# Reviewing a minibinder against a Rhodospirillales Mut7-C protein

The surface covered by the binder was a patch of strands and loops, with hydrophobic side chains bordered by lysines, an arginine and the chain's C-terminal tail. It belonged to a ubiquitin Mut7-C domain-containing protein from Rhodospirillales, and the sequence used may be one domain of that protein. The binder was a three-helix design of 79 residues.

Target sequence: MNLTVKLFASFAQYLPPEAKKQTMSVDVDEGVRVGQVLLQCGVPLDECRLVIINGITHTNPAFSLEMELFPGDTLAVLPKVH

Starting binder: SPEINRVIKKILDEYDEEADKRELSNIEEMQLLIRLFERALKKAEQAPNPDQEAIALLKLIKAILEQAAKEEELLSKSQ

Here is the predicted structure of the unmutated complex.
């Protein structure tokens, strides 16, 4: 299945060189969860502060990283502040 | 809250539209997002019955972006 992944702020470092608008297209197996997709992109899960799925903001990574994704979903992530 | 989710979605849609109009550098993209979230934050603070949870979330997102933009700007000046 295909997902749209947006990597903002310092997470933009994990985007491929051809990425535009801090966005990449990702092909993954059905039934994957947010955390598995982010690991595939190289994103450190312990640095995740906010997850936005289809415009809905989830402020607790302990729950949002375990949420299942579906075909055509948009996933945006933001890192912790240090 | 459905209202803050709508605001954040609108900001991300506006970002996509503006980023499509011209090629932006990484720092310019972050600065665009910061401006959009700042506008939304000011509007939320000026509301007749301000939603403090929404204000806190907008402040958090803006702070994340500001830290990243500051770091990117410092790297560009270290040349």
């Amino acid at each position: 299945m295909n997902l749209t992944v947006k990597l903002f702020a310092s997470f933009a470092q994990y985007l491929p060189p051809e990425a535009k608008k801090q966005t990449m297209s990702v092909d993954v197996d059905e039934g994957v969860r947010v955390g598995q997709v982010l690991l595939q992109c190289g994103v450190p899960l312990d640095e995740c502060r906010l997850v936005i799925i289809n415009g809905i903001t989830h402020t607790n990574p302990a729950f949002s990283l375990e949420m299942e994704l579906f075909p055509g979903d948009t996933l945006a992530v933001l890192p912790k502040v240090h | 809250s459905p209202e803050i989710n709508r605001v954040i979605k609108k900001i991300l849609d506006e970002y996509d539209e503006e980023a499509d109009k011209r090629e932006l550098s990484n720092i310019e993209e972050m600065q665009l997002l910061i401006r959009l979230f700042e506008r939304a934050l000011k509007k939320a603070e000026q509301a007749p019955n301000p939603d403090q949870e929404a204000i806190a979330l907008l402040k958090l997102i803006k702070a994340i972006l500001e830290q990243a933009a500051k770091e990117e700007e410092l790297l560009s000046k270290s040349q």

All structures, and every verdict on whether binding rose, fell or held, were computed rather than measured. Each round mutated the best design so far and was compared with it.

## Round 1: Leu57→Gln

With Leu57→Gln, the binder was predicted to be far looser than the starting design. The leucine, in helix 3, had packed against the target's Leu50, Thr57 and Thr59, whereas glutamine only grazed Thr57. A polar amide was probably a poor cover for this partly hydrophobic spot, and the mutation was dropped.

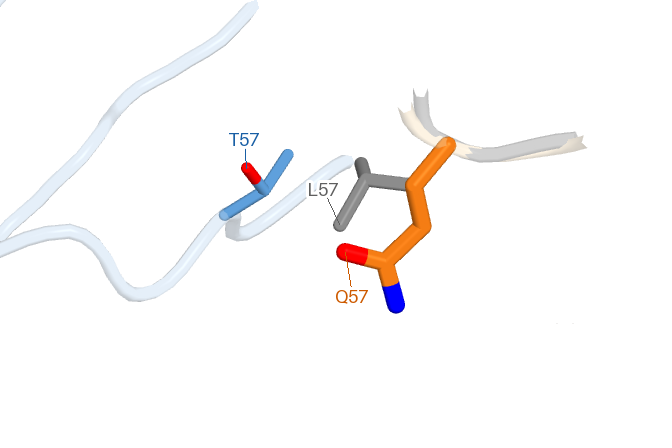
Leu57→Gln near target Thr57, with the old binder laid onto the new pose, the old side chain gray, the new one orange and target residues blue. Here and below, any dashes link polar atoms that lie close in one sampled model; the text follows the consensus of the predictions, so the two can differ.

## Round 2: Leu12→Tyr, Tyr15→Phe and Asp20→Gln

The variant carrying Leu12→Tyr, Tyr15→Phe and Asp20→Gln behaved as a severely compromised binder in the predictions, with no reliable placement on the target. In helix 1, Leu12 had rested on target Phe8 and Ile52, while Tyr15 had hydrogen-bonded to the backbone of target Lys21 and Asp20 had paired with its charge. The round could not separate the mutations' effects, and none was kept.

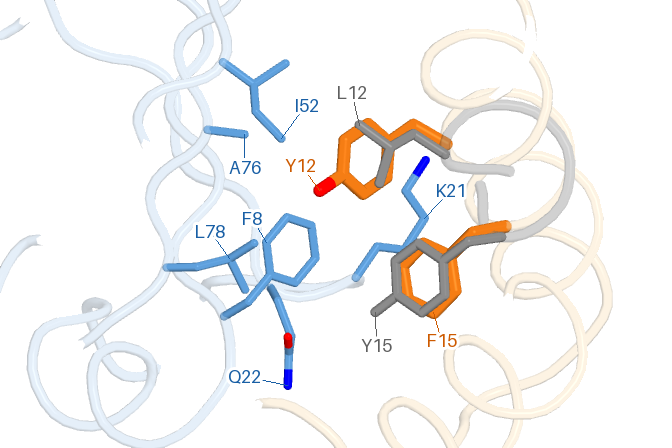
Leu12→Tyr and Tyr15→Phe with target Phe8, Lys21, Gln22 and Ile52.

## Round 3: Tyr15→His, Leu33→Phe and Ile64→Glu

Together, Tyr15→His, Leu33→Phe and Ile64→Glu sharply decreased predicted affinity and left the docking uncertain. The binder's Tyr15 had lain against target Lys21, its Leu33 against Phe8, and its Ile64 among Arg49, Leu78, Pro79 and Val81. Putting a charge in that last, largely nonpolar site may have been costly, though any of the mutations could have contributed. All were discarded.

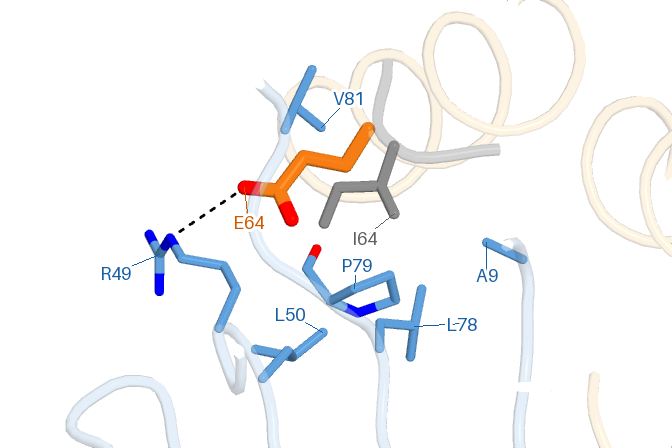
Ile64→Glu with target Arg49, Leu78, Pro79 and Val81.

## Round 4: Asn5→Phe

Here Asn5→Phe lowered predicted binding. Early in helix 1, the asparagine had touched target Ile56 and hydrogen-bonded to the backbone of target Thr57. Phenylalanine kept the Ile56 contact but could not make the bond, suggesting that a large nonpolar ring was a poor trade at this strand. The starting design stayed in place.

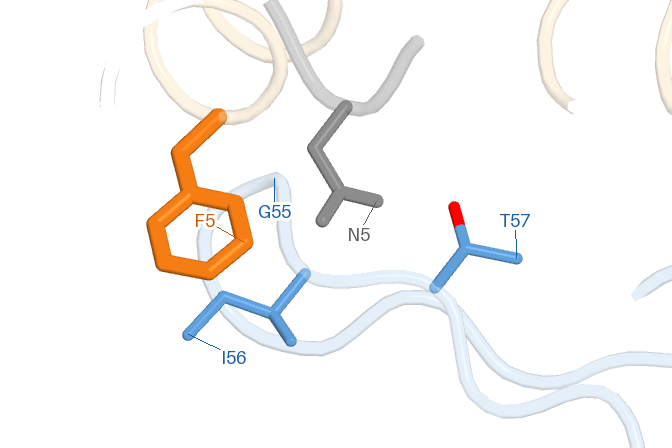
Asn5→Phe with target Gly55, Ile56 and Thr57.

## Round 5: Asp16→Ile

Asp16→Ile gave a binder predicted to be much looser than the best design so far, without a dependable bound structure. The aspartate in helix 1 had formed a salt bridge with target Lys6. Isoleucine could offer that lysine no countercharge, a plausible reason for the loss, and it was not retained.

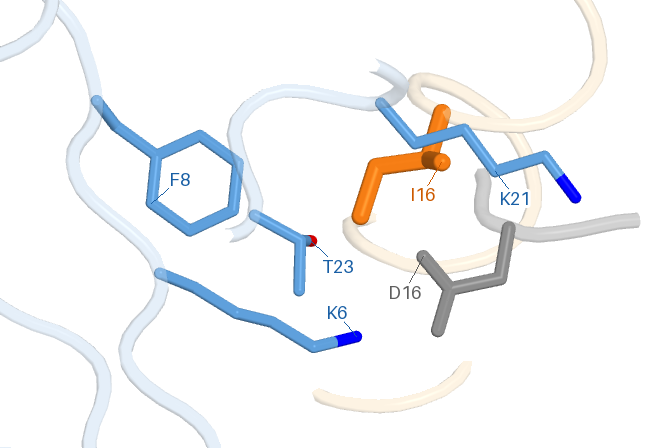
Asp16→Ile with target Lys6, Phe8 and Lys21.

## Round 6: Asp20→Gln

The Asp20→Gln variant was modelled as a badly compromised binder that could not be placed with confidence, and it was set aside. One turn beyond binder Asp16, this aspartate had packed against target Lys21 and made a salt bridge with it. Glutamine is polar but neutral, so the charge itself probably mattered. This mutation alone could have accounted for round 2.

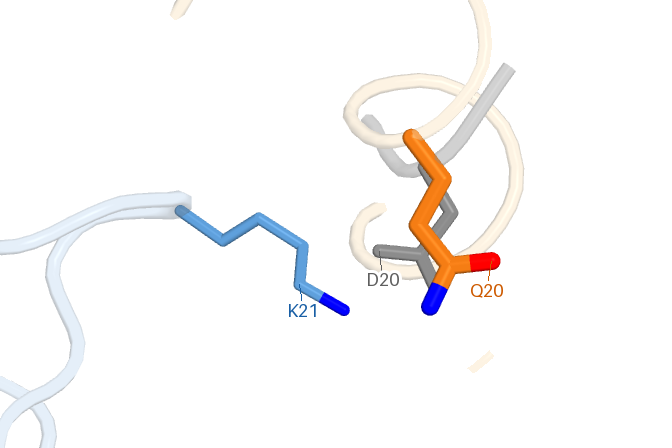
Asp20→Gln with target Lys21.

## Round 7: Asn5→Ser

Within the binder, Asn5→Ser increased predicted affinity and was carried forward. Serine kept the hydrogen bond to the target's Thr57 backbone and gave up packing on Ile56. Elsewhere, binder Ile8 reached target Thr57 and binder Met30 reached target Ala9, although some other contacts lapsed. Set beside round 4, this suggested that a small polar side chain let helix 1 settle more comfortably.

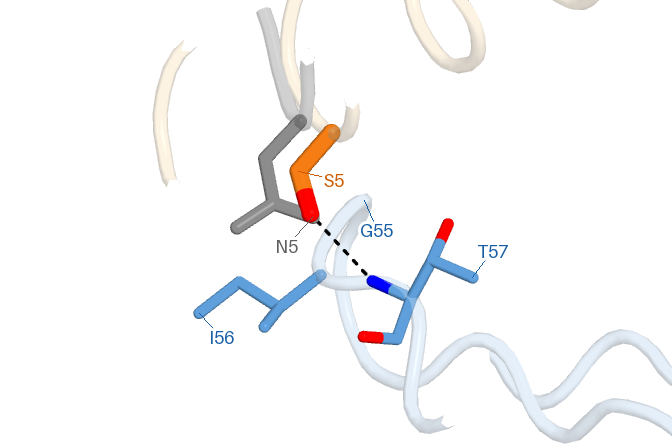
Asn5→Ser with target Gly55, Ile56 and Thr57.

## Round 8: Leu33→Ile

Here Leu33→Ile raised predicted binding, and it joined Ser5 in the best design so far. Both side chains packed from helix 2 onto target Phe8, so the local contact did not explain the gain. Binder Ile8 shifted onto target Ile52 and Gly55, and binder Tyr15 regained its bond to the target's Lys21 backbone, while Ser5 lost its own hydrogen bond. The different branching may have subtly reseated the helices.

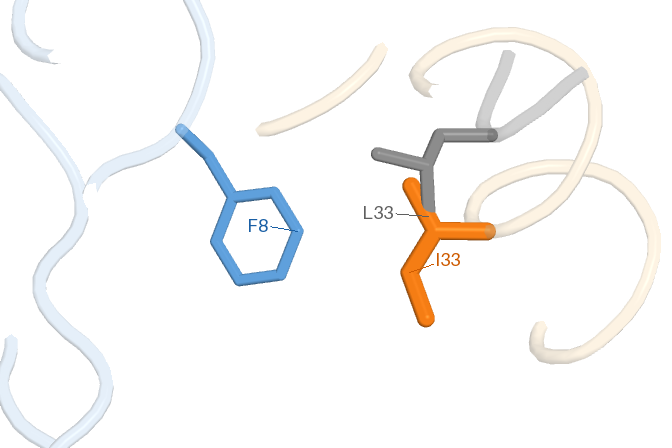
Leu33→Ile with target Phe8.

## Round 9: Met30→Trp

With Met30→Trp, the binder was expected to be far looser than the best design so far. The methionine in helix 2 had covered target Phe8 and Ala9. Tryptophan touched Ala9 and Gln22 instead, and binder Asp16 lost a salt bridge it had been making with target Lys21. The rigid indole may have been too bulky to sit against Phe8, so methionine stayed.

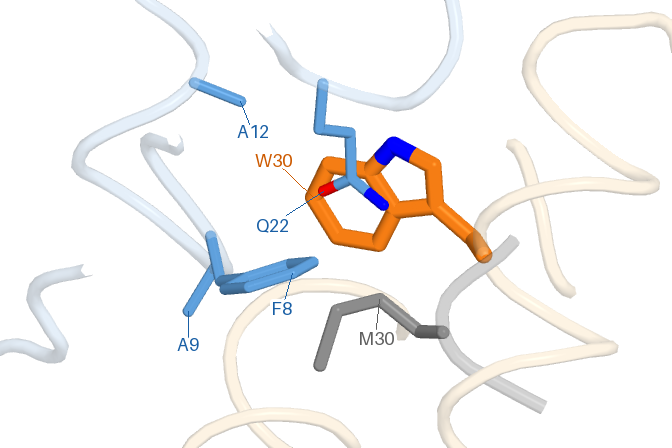
Met30→Trp with target Phe8, Ala9, Ala12 and Gln22.

## Round 10: Ala68→Met

The Ala68→Met variant behaved as a strongly compromised binder in the model and was dropped. Alanine in helix 3 had sat against target Pro79, whereas methionine reached target Ala9 and Ser10. Binder Met30 meanwhile lost its hold on target Phe8 and Ala9, suggesting that the longer side chain crowded out existing packing.

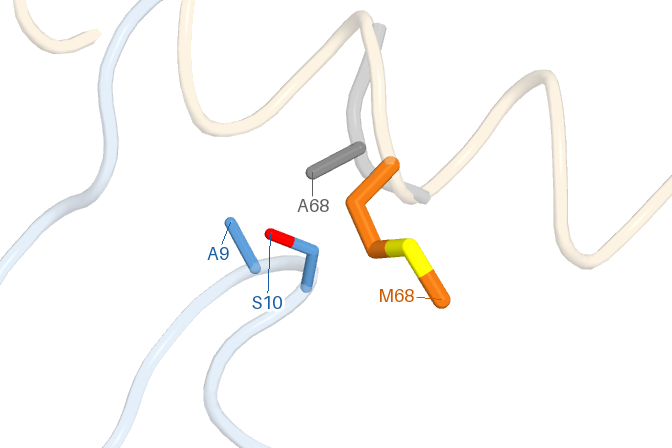
Ala68→Met with target Ala9 and Ser10, the old binder laid onto the new pose.

## Round 11: Tyr15→His, Met30→Gly and Leu60→Pro

Combining Tyr15→His, Met30→Gly and Leu60→Pro greatly decreased predicted affinity, and no trustworthy complex emerged. Binder Tyr15 and Met30 had both touched target Phe8, while Leu60 had only brushed target Arg49, Leu50 and Thr59. Glycine and proline both tend to destabilize helices, so the fold may have suffered along with the interface. No single cause was isolated, and nothing was kept.

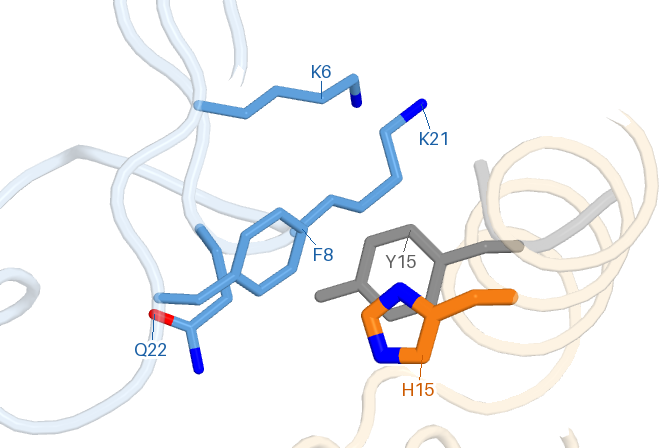
Tyr15→His with target Lys6, Phe8, Lys21 and Gln22.

## Round 12: Ile64→Tyr

Here Ile64→Tyr lowered predicted binding steeply, leaving the binder's position unresolved. The isoleucine in helix 3 had nestled against target Arg49, Leu50 and Leu78. Neither tyrosine nor the glutamate included in round 3 resembles it, and the site probably needed a compact aliphatic group. Isoleucine was retained.

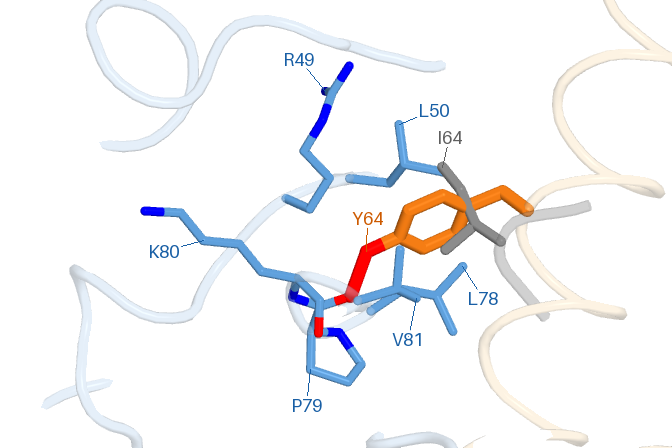
Ile64→Tyr with target Arg49, Leu50, Leu78 and Pro79.

## Round 13: Leu60→Ile

Leu60→Ile produced a binder predicted to be much looser than the best design so far, and was discarded. Leucine had made only glancing contact with target Arg49, Leu50 and Thr59, and isoleucine just skimmed Arg49. So small a local difference did not explain the loss. Branching near the backbone may have shifted helix 3, and binder Met30 did lose contact with target Phe8.

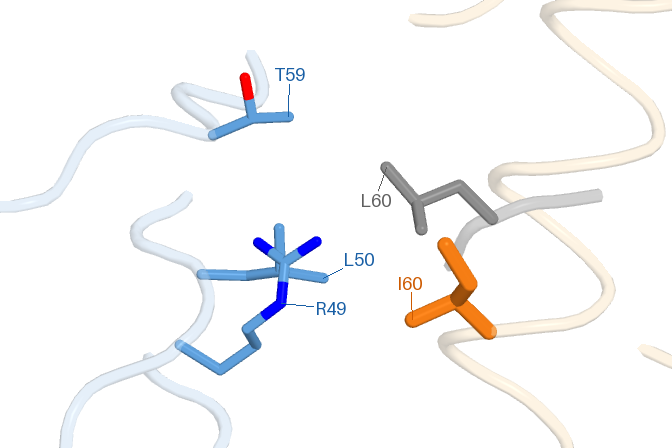
Leu60→Ile with target Arg49, Leu50 and Thr59.

## Round 14: Ile8→Phe, Leu65→Phe and Glu71→Gln

The variant with Ile8→Phe, Leu65→Phe and Glu71→Gln was modelled as a heavily compromised binder and went no further. The ring at binder position 8 kept target Ile52 but exchanged Gly55 for Leu78. The one at position 65 added target Ala9 to leucine's contacts with Phe8 and Leu78. Binder Glu71 had packed on target Val81 and His82 and bonded to the His82 backbone, whereas glutamine only brushed Ser10. Crowding or release of the target's tail could have been responsible.

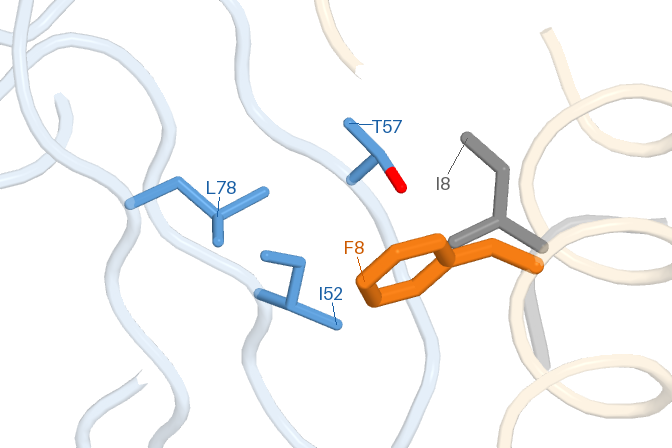
Ile8→Phe with target Ile52, Thr57 and Leu78, the old binder laid onto the new pose.

## Round 15: Tyr15→Phe, Leu65→Phe and Glu72→Lys

Together, Tyr15→Phe, Leu65→Phe and Glu72→Lys left predicted affinity about the same and were not adopted. Binder Phe15 still packed on target Lys21 but lacked tyrosine's hydrogen bond and its contact with target Phe8. Binder Phe65 again reached target Ala9, which position 72 no longer touched. Both phenylalanines were tolerable in this combination, pointing suspicion toward the other mutations of rounds 2 and 14, although opposing effects may have cancelled here.

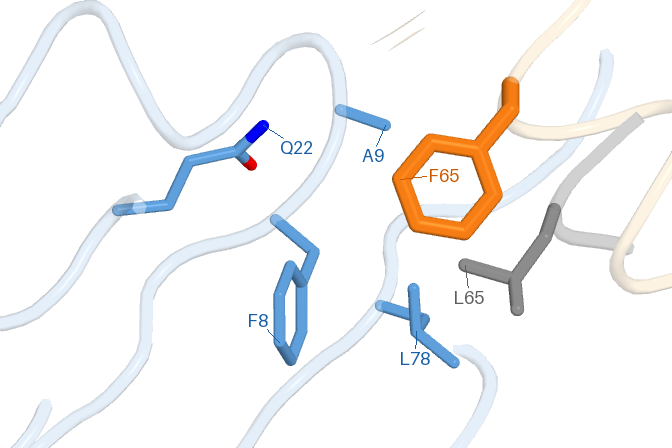
Leu65→Phe with target Phe8, Ala9, Gln22 and Leu78.

## Round 16: Glu29→Val

Here Glu29→Val kept predicted binding roughly steady, so glutamate stayed. From helix 2 it had hydrogen-bonded to the target's Lys21 backbone and packed on Lys21 and Gln22. Valine touched Gln22 and Phe8 of the target instead, while binder Leu65 lost contact with that ring. New nonpolar packing may have offset the missing bond.

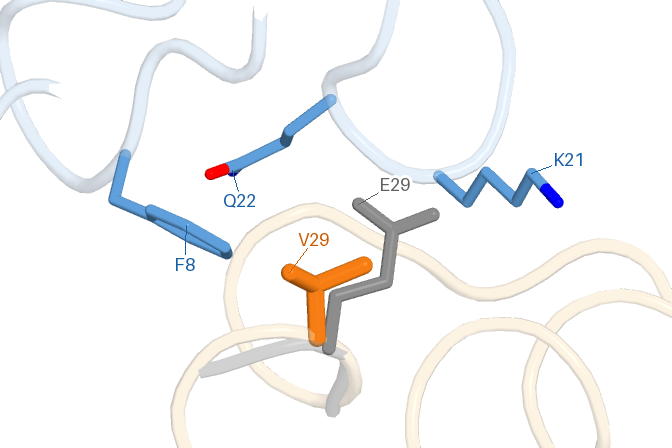
Glu29→Val with target Phe8, Lys21 and Gln22.

## Round 17: Ile8→Val

With Ile8→Val, the binder was predicted to be on par with the best design so far, which was left unchanged. Valine reproduced isoleucine's packing from helix 1 onto target Ile52 and Gly55. The extra carbon of isoleucine apparently contributed little.

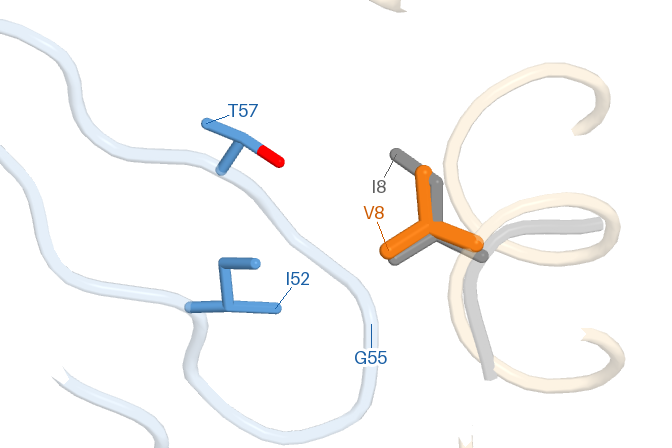
Ile8→Val with target Ile52, Gly55 and Thr57.

## Round 18: Asn26→Arg, Ile33→Leu and Gln67→Glu

The variant carrying Asn26→Arg, Ile33→Leu and Gln67→Glu behaved as an improved binder in the predictions, and all three mutations were kept. In helix 2, asparagine had scarcely reached target Ala12 and Gln22, but the longer arginine packed on both and hydrogen-bonded to the Ala12 backbone. The restored binder Leu33 still touched target Phe8. Binder Glu67 kept glutamine's bond to the target's His82 backbone and packed on His82 rather than Val81. Arginine's reach was a plausible source of the gain, but it was never tested alone.

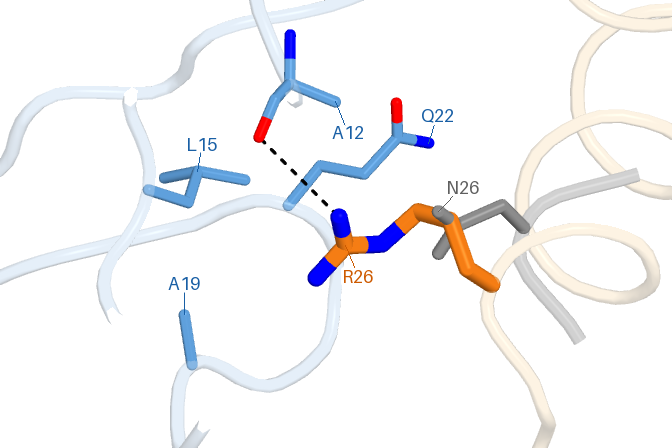
Asn26→Arg with target Ala12, Leu15, Ala19 and Gln22.

## The resulting design

The best design overall came from round 18 and differed from the start by Asn5→Ser, Asn26→Arg and Gln67→Glu. It was predicted to bind far better than the starting design, with a confidently modelled interface.

Final binder: SPEISRVIKKILDEYDEEADKRELSRIEEMQLLIRLFERALKKAEQAPNPDQEAIALLKLIKAILEEAAKEEELLSKSQ

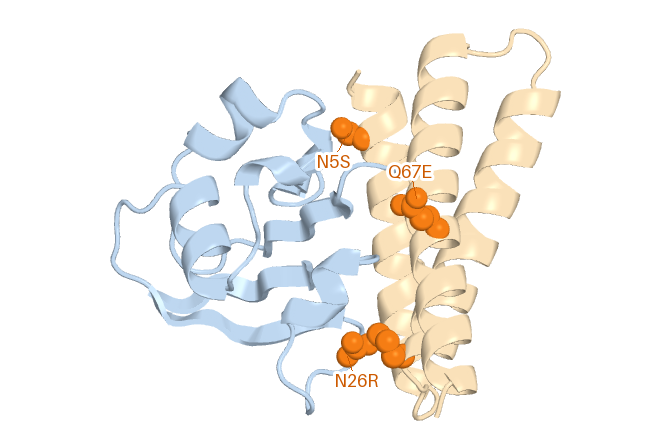
The whole final complex, with the target pale blue, the binder pale orange and side chains that differ from the start as orange spheres.

## What the predictions favor

The predictions favored moderately sized nonpolar side chains over the target's hydrophobic patch. Binder Leu12 and leucine or isoleucine at position 33 covered target Phe8, with Met30 joining them in some models. Binder Leu57, Ile61 and Ile64 covered target Leu50, Leu78, Pro79 and Val81. Isoleucine and valine served equally at binder position 8.

Around this patch, the models favored acids facing the target's lysines: binder Asp16 toward Lys6 and Asp20 toward Lys21, with Glu23 also pairing with Lys20 in the final complex. The favored design also bonded to the target's backbone, using a small polar Ser5 at Thr57, Arg26 at Ala12 and Glu67 at His82, though the last two were supported only in combination. The bonds from binder Tyr15 and Glu29 appeared more negotiable.

The predictions argued against neutralizing binder Asp16 or Asp20, putting a polar residue at position 57, or adding bulk at positions 5, 30, 64 and 68. Even exchanging leucine for isoleucine was strongly disfavored at binder position 60, so a light contact with the target did not mean that a position was free to change.